# Shaping a nanobody against a Prochlorococcus peptidylprolyl isomerase

Target, a peptidylprolyl isomerase from Prochlorococcus (possibly one domain): MTKAGLKVKINALPDNHISIELEVPAARCKSSYDAALSRLGSAIRLPGFRPGKIPKQVIIQQIGIARIKAAALEKLIDMTWKEAIVQESIEPISEAQLKEELQTLVDRFSPDRSVTFTLEAEVAAANKQEEE

Starting nanobody: EVQLVESGGGLVQPGGSLRLSCAASGYLANFTGQGWYRQAPGKGREFVAAIHFVEGTKYADSVKGRFTISRDNSKNTVYLQMNSLRAEDTAVYYCAATTLFSKDHIYWGQGTQVTVSS

Co-folded model of the target and the binder:
Amino acid sequence: MTKAGLKVKINALPDNHISIELEVPAARCKSSYDAALSRLGSAIRLPGFRPGKIPKQVIIQQIGIARIKAAALEKLIDMTWKEAIVQESIEPISEAQLKEELQTLVDRFSPDRSVTFTLEAEVAAANKQEEE
Amino acid sequence: EVQLVESGGGLVQPGGSLRLSCAASGYLANFTGQGWYRQAPGKGREFVAAIHFVEGTKYADSVKGRFTISRDNSKNTVYLQMNSLRAEDTAVYYCAATTLFSKDHIYWGQGTQVTVSS
């Protein structure tokens, strides 16, 4: 089941661990990229430009695409993990572990395409007998 | 679970050098920042240097030009090269790390003593 376009695929693993594959749609990737560009750009001070009046293309030149993608992806992974655990009623008892290398994800990330990544976490013992 | 272990501290004369190491356990991909703080007797912890996934490398003004932070991706280890040491650099140096999902929580090592004295 998905919420706001987030597709989630869960697999049980040994020792009360789960594997959660998240596919984040392009629209959310773009929103996160634009937010990161805005956040990073608000800190830039350049001669010849008033603060807050720096053209987007100049901001990108100063920061670099890779850093914008990294900032966008960092927030996106955190936000979608939090959404997924609520959506799927997961009770993590460990910090989630990203299966992919962060730099590899940054290299693949695009505001114009979906991104897929996998997280692993230890979960509370599945004592949800009330549903049956 | 993230565990950080520092090494490389010791006693050194003013003007000398030391190289601190911090070995980190856990998935390397989850670390968003790794760095060093220090605490002198009777003082709070202060920032020294860090490498951050997004923000890059940062140094406290008091150590710029003298200290260099670096990271060995293959060994899950961060280093602090400390040159031109001064008496005021005397402190316990703590390795610190942040991860994707605990940005507000800093994982700390146990600390390594650096003493700069003639």
């Amino acid at each position: 089941m998905t919420k706001a376009g987030l597709k989630v695929k869960i697999n049980a693993l040994p020792d009360n661990h789960i594997s959660i594959e998240l596919e984040v749609p392009a629209a959310r990737c773009k929103s996160s990229y634009d937010a990161a560009l805005s956040r990073l750009g608000s800190a830039i001070r350049l001669p010849g430009f008033r603060p807050g009046k720096i053209p987007k293309q100049v901001i990108i030149q100063q920061i670099g695409i890779a850093r914008i993608k990294a900032a966008a992806l960092e927030k996106l992974i955190d936000m979608t993990w939090k959404e997924a655990i609520v959506q799927e009623s997961i009770e993590p008892i460990s910090e989630a572990q990203l299966k992919e290398e962060l730099q590899t994800l940054v290299d693949r990330f695009s505001p114009d395409r979906s991104v897929t990544f996998t997280l692993e976490a230890e979960v509370a013992a599945a004592n949800k007998q009330e549903e049956e | 679970e993230v565990q950080l272990v520092e090494s490389g501290g010791g006693l050194v004369q003013p003007g000398g050098s030391l190289r601190l190491s911090c070995a980190a356990s856990g998935y390397l991909a989850n670390f968003t920042g790794q760095g060093w703080y220090r605490q002198a007797p009777g003082k709070g912890r202060e920032f020294v240097a860090a490498i951050h996934f997004v923000e890059g490398t940062k140094y406290a003004d008091s150590v710029k030009g003298r200290f260099t932070i670096s990271r060995d991706n293959s060994k899950n280890t961060v280093y602090l090269q400390m040159n031109s040491l001064r008496a005021e650099d005397t402190a316990v140096y703590y390795c610190a790390a942040t991860t994707l999902f605990s940005k507000d929580h800093i994982y700390w090592g146990q600390g390594t003593q650096v003493t700069v004295s003639s």

The site combines target helices, carrying R67, A70, E74, I77, W81, L102 and V106, with a loop from S94 to E101. Initially, the binder's CDR1 lies along that loop, CDR2 meets the helices, and CDR3 sets L100 and F101 against a largely hydrophobic patch.

Every structure and binding effect described here is a computational prediction, not a measurement. Numbering runs sequentially along each chain. Each design is built from and compared with the parent sequence, the best so far.

## 1. Y27L/N30Y/L100K

Under Y27L/N30Y/L100K, predicted affinity goes down. The binder sits differently: position 30 trades its hydrogen bond to the target's L98 backbone for one to D107, and position 27 moves from target Q97 to Q103. Binder K100 forms a salt bridge with target D78 but leaves I77 and L98. The new contacts apparently fail to repay those lost.

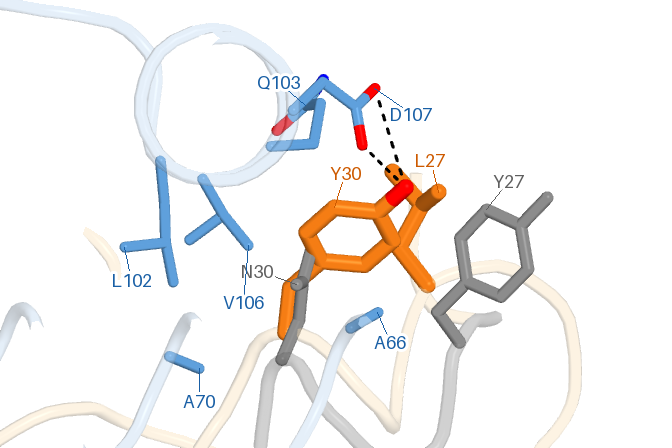
N30Y and Y27L near target L102, Q103 and D107, with the old binder overlaid on the new pose (old side chains gray, new orange, target blue). Throughout, dashed lines are the polar contacts of just the one model drawn; the text goes by what most predictions agree on, which may be fewer bonds.

## 2. N30D/S102G

In the calculations, N30D/S102G appears to compromise binding severely. No reliable placement emerges. Binder N30 had hydrogen-bonded to the target's L98 backbone, and binder S102 to target E95. Neither aspartate nor glycine offers a side-chain donor, so either could be responsible.

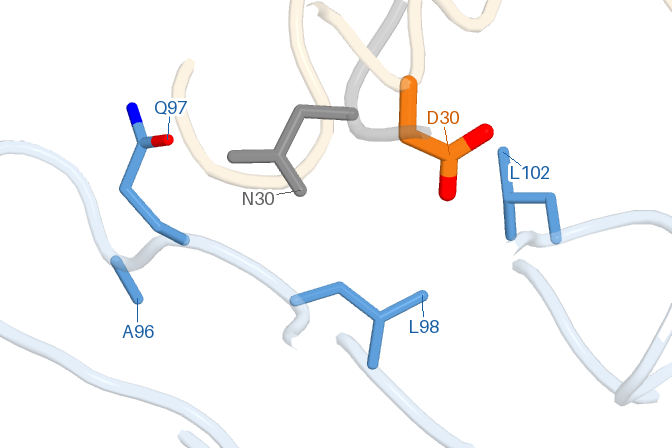
N30D overlaid on the parent's pose, near target A96, Q97 and L98.

## 3. F53Y

In a word, the prediction for F53Y is better. The ring keeps its contacts with target E74, L102 and V106, exchanges A70 for Q103, and adds a hydrogen bond to E74. Tyrosine probably suits this mixed surface by supplying both packing and a polar tip, although binder V54 loses its backbone bond to target R67. F53Y carries forward.

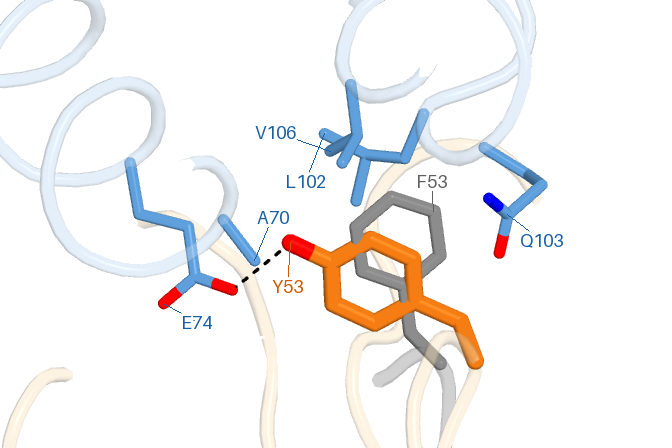
F53Y among target E74, L102 and V106, with the old binder overlaid on the new pose.

## 4. F31I/Y53N/L100D

Once F31I/Y53N/L100D is made, the modelled interaction is badly undermined. The binder cannot be placed with confidence. Its N53 lacks the ring that covered target L102 and V106, while its D100 would put a negative charge beside target E74, I77 and L98. Both are plausible costs, and the effect of F31I cannot be separated.

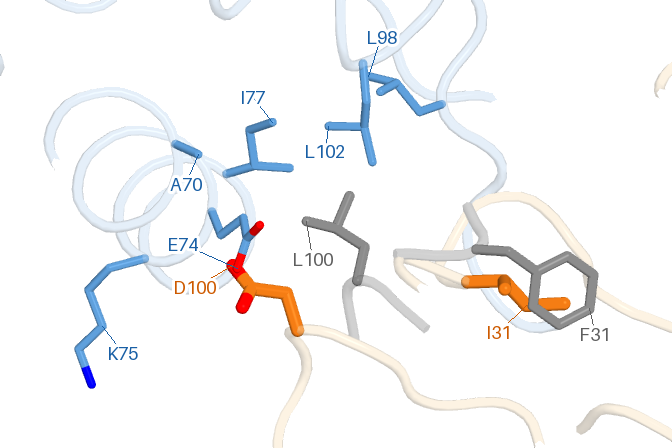
L100D and F31I overlaid on the parent's pose, near target E74, I77 and L102.

## 5. A29G/L100F

Under A29G/L100F, computed affinity falls. Binder position 29 loses its faint contact with the target loop. Binder F100 retains target E74 and I77 but reaches L102 instead of L98, and binder N30 shifts a hydrogen bond from the target's A96 backbone to that of L102. Either added bulk or glycine's flexibility may disturb the fit.

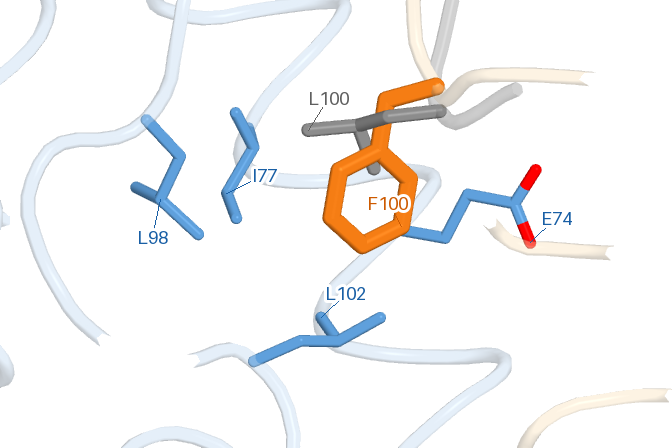
L100F beside target E74, I77, L98 and L102.

## 6. V54T/F101Y

As modelled, V54T/F101Y appears to weaken binding greatly, leaving no trustworthy pose. In the parent sequence, V54 rests on target A66 and A70, while F101 nestles among target I77, W81, A96 and L119. Each change brings a hydroxyl to a mostly nonpolar surface, where burial without a partner could be costly.

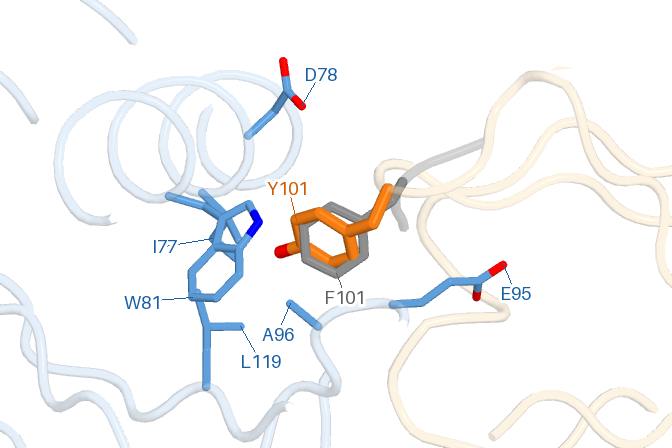
F101Y among target I77, W81, A96 and L119.

## 7. A29N/F31I/S102N

The predicted verdict on A29N/F31I/S102N is far better. Where alanine only grazed the target loop, binder N29 hydrogen-bonds to the backbone of L98 and K99 and lies against L98 and E100. Binder I31 and N102 merely brush target L102 and E95, respectively. An amide pairing with exposed backbone is the most visible explanation, but no change is isolated. All three carry forward.

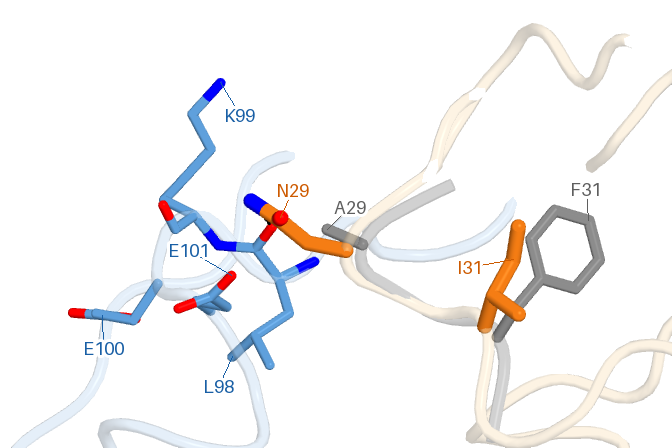
A29N and F31I with target loop residues L98 to E101.

## 8. L100V

Once L100V is made, the predicted interaction is roughly preserved. The shorter side chain keeps target E74 and I77 but loses L98 and L102. Gains elsewhere, including a hydrogen bond from binder N30 to target E95, may compensate. The parent sequence keeps leucine.

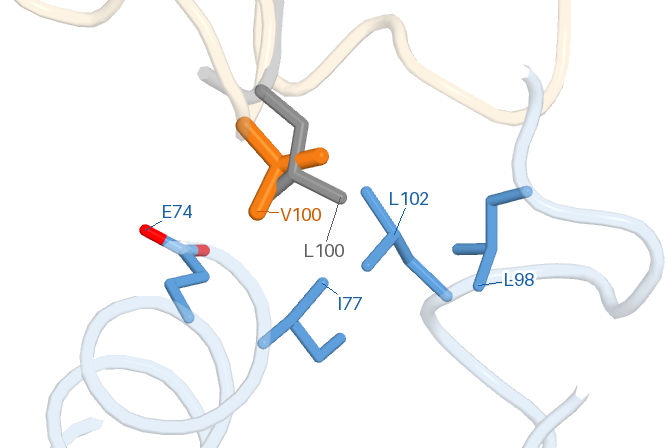
L100V beside target E74, I77, L98 and L102.

## 9. G56D/K103R

Under G56D/K103R, expected affinity holds about steady. Binder D56 takes over the salt bridge to target R67 from binder E55, which looks like an even exchange. Binder R103 gives up lysine's salt bridge to target E74 and only skims K75. Neither change is kept.

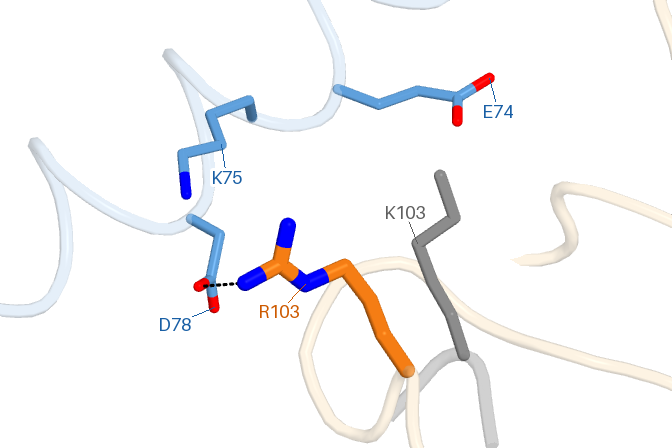
K103R near target E74, K75 and D78.

## 10. T99N

In the prediction, T99N appears to compromise binding. Threonine scarcely reaches target E95 in the parent sequence, whereas asparagine hydrogen-bonds to it. The contacts do not explain the loss: an extra hydrogen bond need not improve a design.

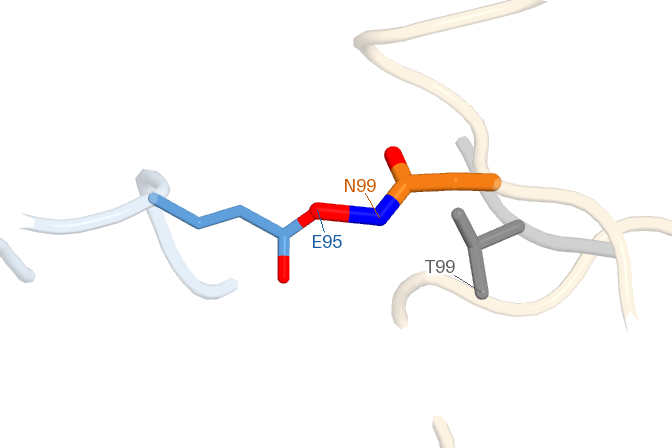
T99N beside target E95.

## 11. H105K/I106L

In a word, H105K/I106L is predicted to be neutral. Neither position holds a lasting contact with the target before or after, which probably explains the tolerance. Binder N102 gains a hydrogen bond to target E95 without evident benefit, and the parent sequence stands.

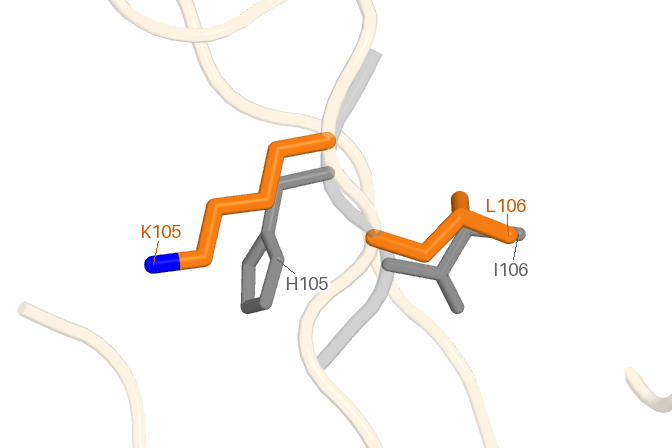
H105K and I106L, with no target residue close enough to draw.

## 12. N29Q/K103V

Once N29Q/K103V is made, the computed interaction is severely undermined. Glutamine, one methylene longer than asparagine, loses the bonds to the target's L98 and K99 backbone, suggesting that reach matters. Target E74 also loses its salt bridge with binder K103 and its hydrogen bond with binder Y53. Design 9 tolerates losing that bridge, so suspicion leans toward N29Q, without proof.

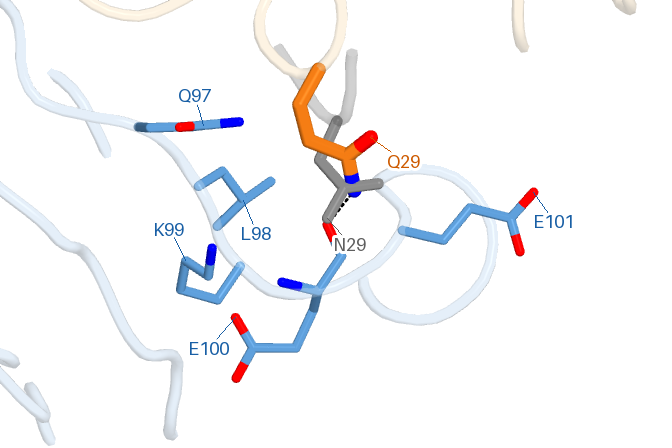
N29Q along target residues Q97 to E101.

## 13. N30T/Y53L/N102I

Under N30T/Y53L/N102I, predicted affinity drops sharply. Binder T30 touches target L98 but lacks asparagine's bonds to the A96 and L98 backbone. Binder L53 still covers target L102 and V106 but cannot hydrogen-bond to E74, and binder I102 rests against the target's charged E95. Packing seems a poor substitute for these polar contacts.

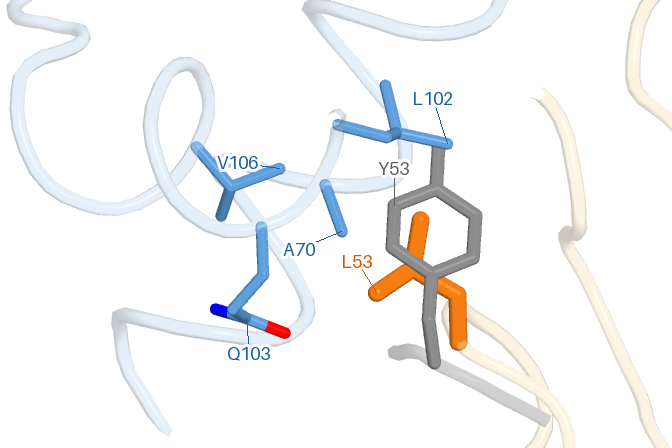
Y53L near target A70, L102 and V106, with the old binder overlaid on the new pose.

## 14. I31L

By calculation, I31L appears to damage binding heavily. Both isomers only graze target L102, so direct contact offers no explanation. Elsewhere, binder E1 and Y27 lose contact with target E95, although Y27 gains a bond to the target's L98 backbone. Isoleucine's shape may support the conformation of CDR1.

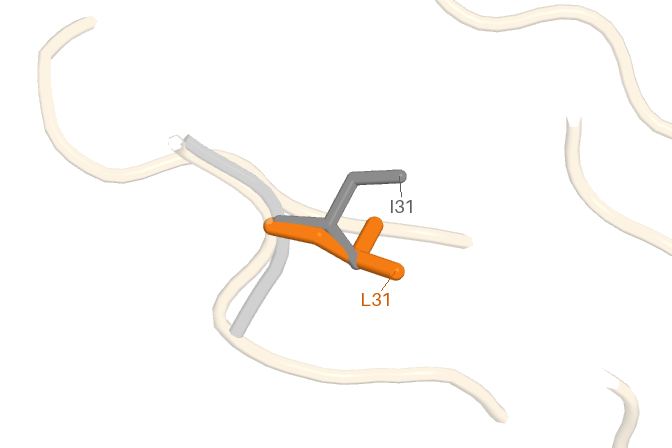
I31L, with no target residue near enough to show.

## 15. Y27N/V54S/K103Y

Summed up briefly, Y27N/V54S/K103Y is predicted to be far worse. Binder N27 gives up the ring's packing along target E95 to Q97, and binder Y103 loses the salt bridge to target E74. Binder S54 bonds to target R67 and E74, while binder Y53 leaves E74. The lost packing and charge pairing may together outweigh the gains.

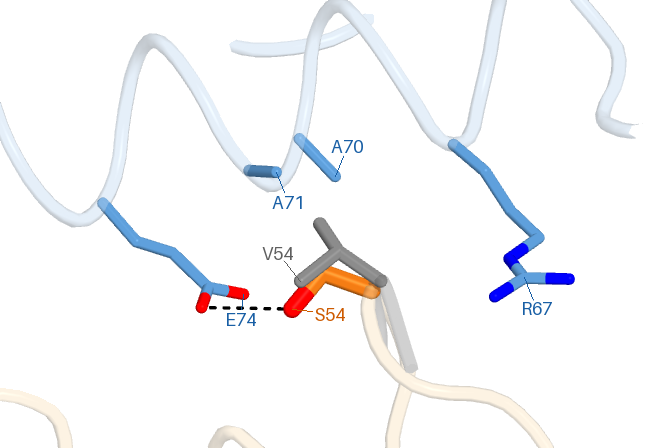
V54S near target R67, A70, A71 and E74, with the old binder overlaid on the new pose.

## 16. G56D

Once G56D is made alone, the modelled interaction stays much as in the parent sequence. As in design 9, binder D56 replaces E55 as the partner of target R67. Relocating a salt bridge apparently adds little, and glycine stays.

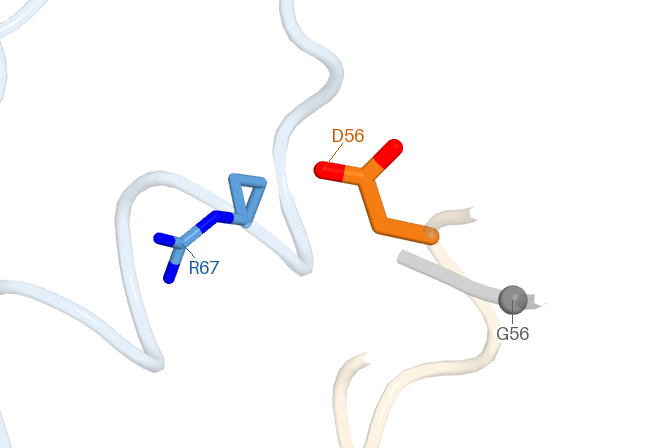
G56D beside target R67.

## 17. T32I/V54I

Under T32I/V54I, predicted affinity goes up. Binder I32 packs against target E74 and L102, which threonine hardly reached. Binder I54 spreads from target A70 to A71 and E74, and gains a backbone hydrogen bond to R67. Binder Y53 moves its hydrogen bond from target E74 to the Q103 backbone. The larger side chains probably fill the space along the helices better, and both are kept.

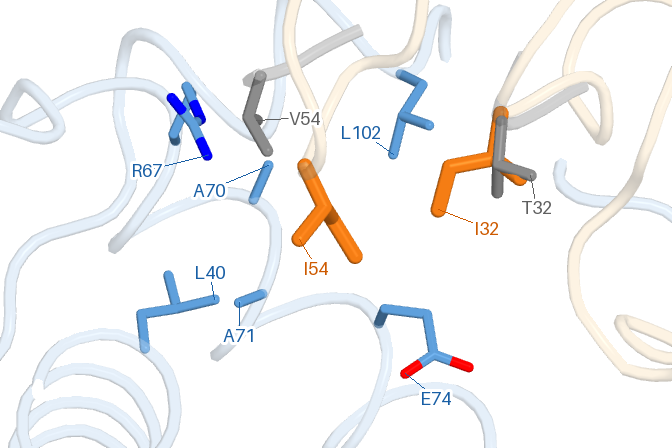
V54I and T32I near target A70, A71, E74 and L102, with the old binder overlaid on the new pose.

## The resulting nanobody

Design 17 is the overall best. It carries A29N/F31I/T32I/F53Y/V54I/S102N and is predicted to bind far better than the start, with a confidently modelled interface.

Final sequence: EVQLVESGGGLVQPGGSLRLSCAASGYLNNIIGQGWYRQAPGKGREFVAAIHYIEGTKYADSVKGRFTISRDNSKNTVYLQMNSLRAEDTAVYYCAATTLFNKDHIYWGQGTQVTVSS

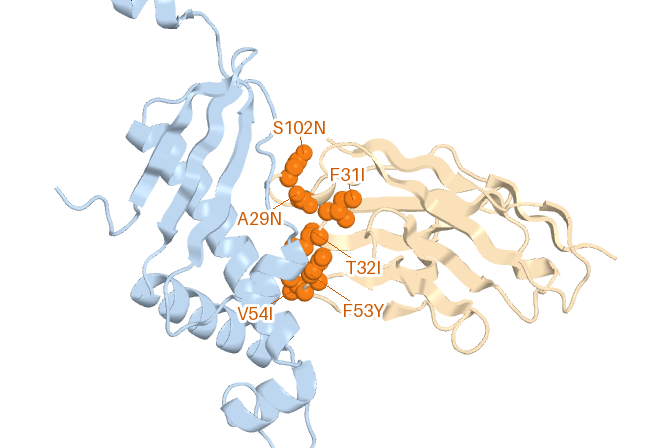
The final complex, with the target pale blue, the binder pale orange and side chains that differ from the start as orange spheres.

## What this target wants

Along the target's A96 to E100 backbone, the predictions favor short amides at binder positions 29 and 30, with tyrosine at 27 and isoleucine at 31. Against the helices, they favor tyrosine at binder position 53 and isoleucines at 32 and 54, tested only as a pair. Binder F101 occupies the patch around target I77, W81 and L119, supported by leucine or valine at binder position 100, while binder E1 and Y107 hydrogen-bond to target E95.

The clearest changes to avoid are I31L and T99N, each unfavorable alone. Combined changes also argue, less directly, against lengthening binder N29, replacing N30, removing the rings at 27 or 53, placing charge or a ring at 100, and adding a hydroxyl at 101. A second acidic residue beside target R67 brings no predicted gain.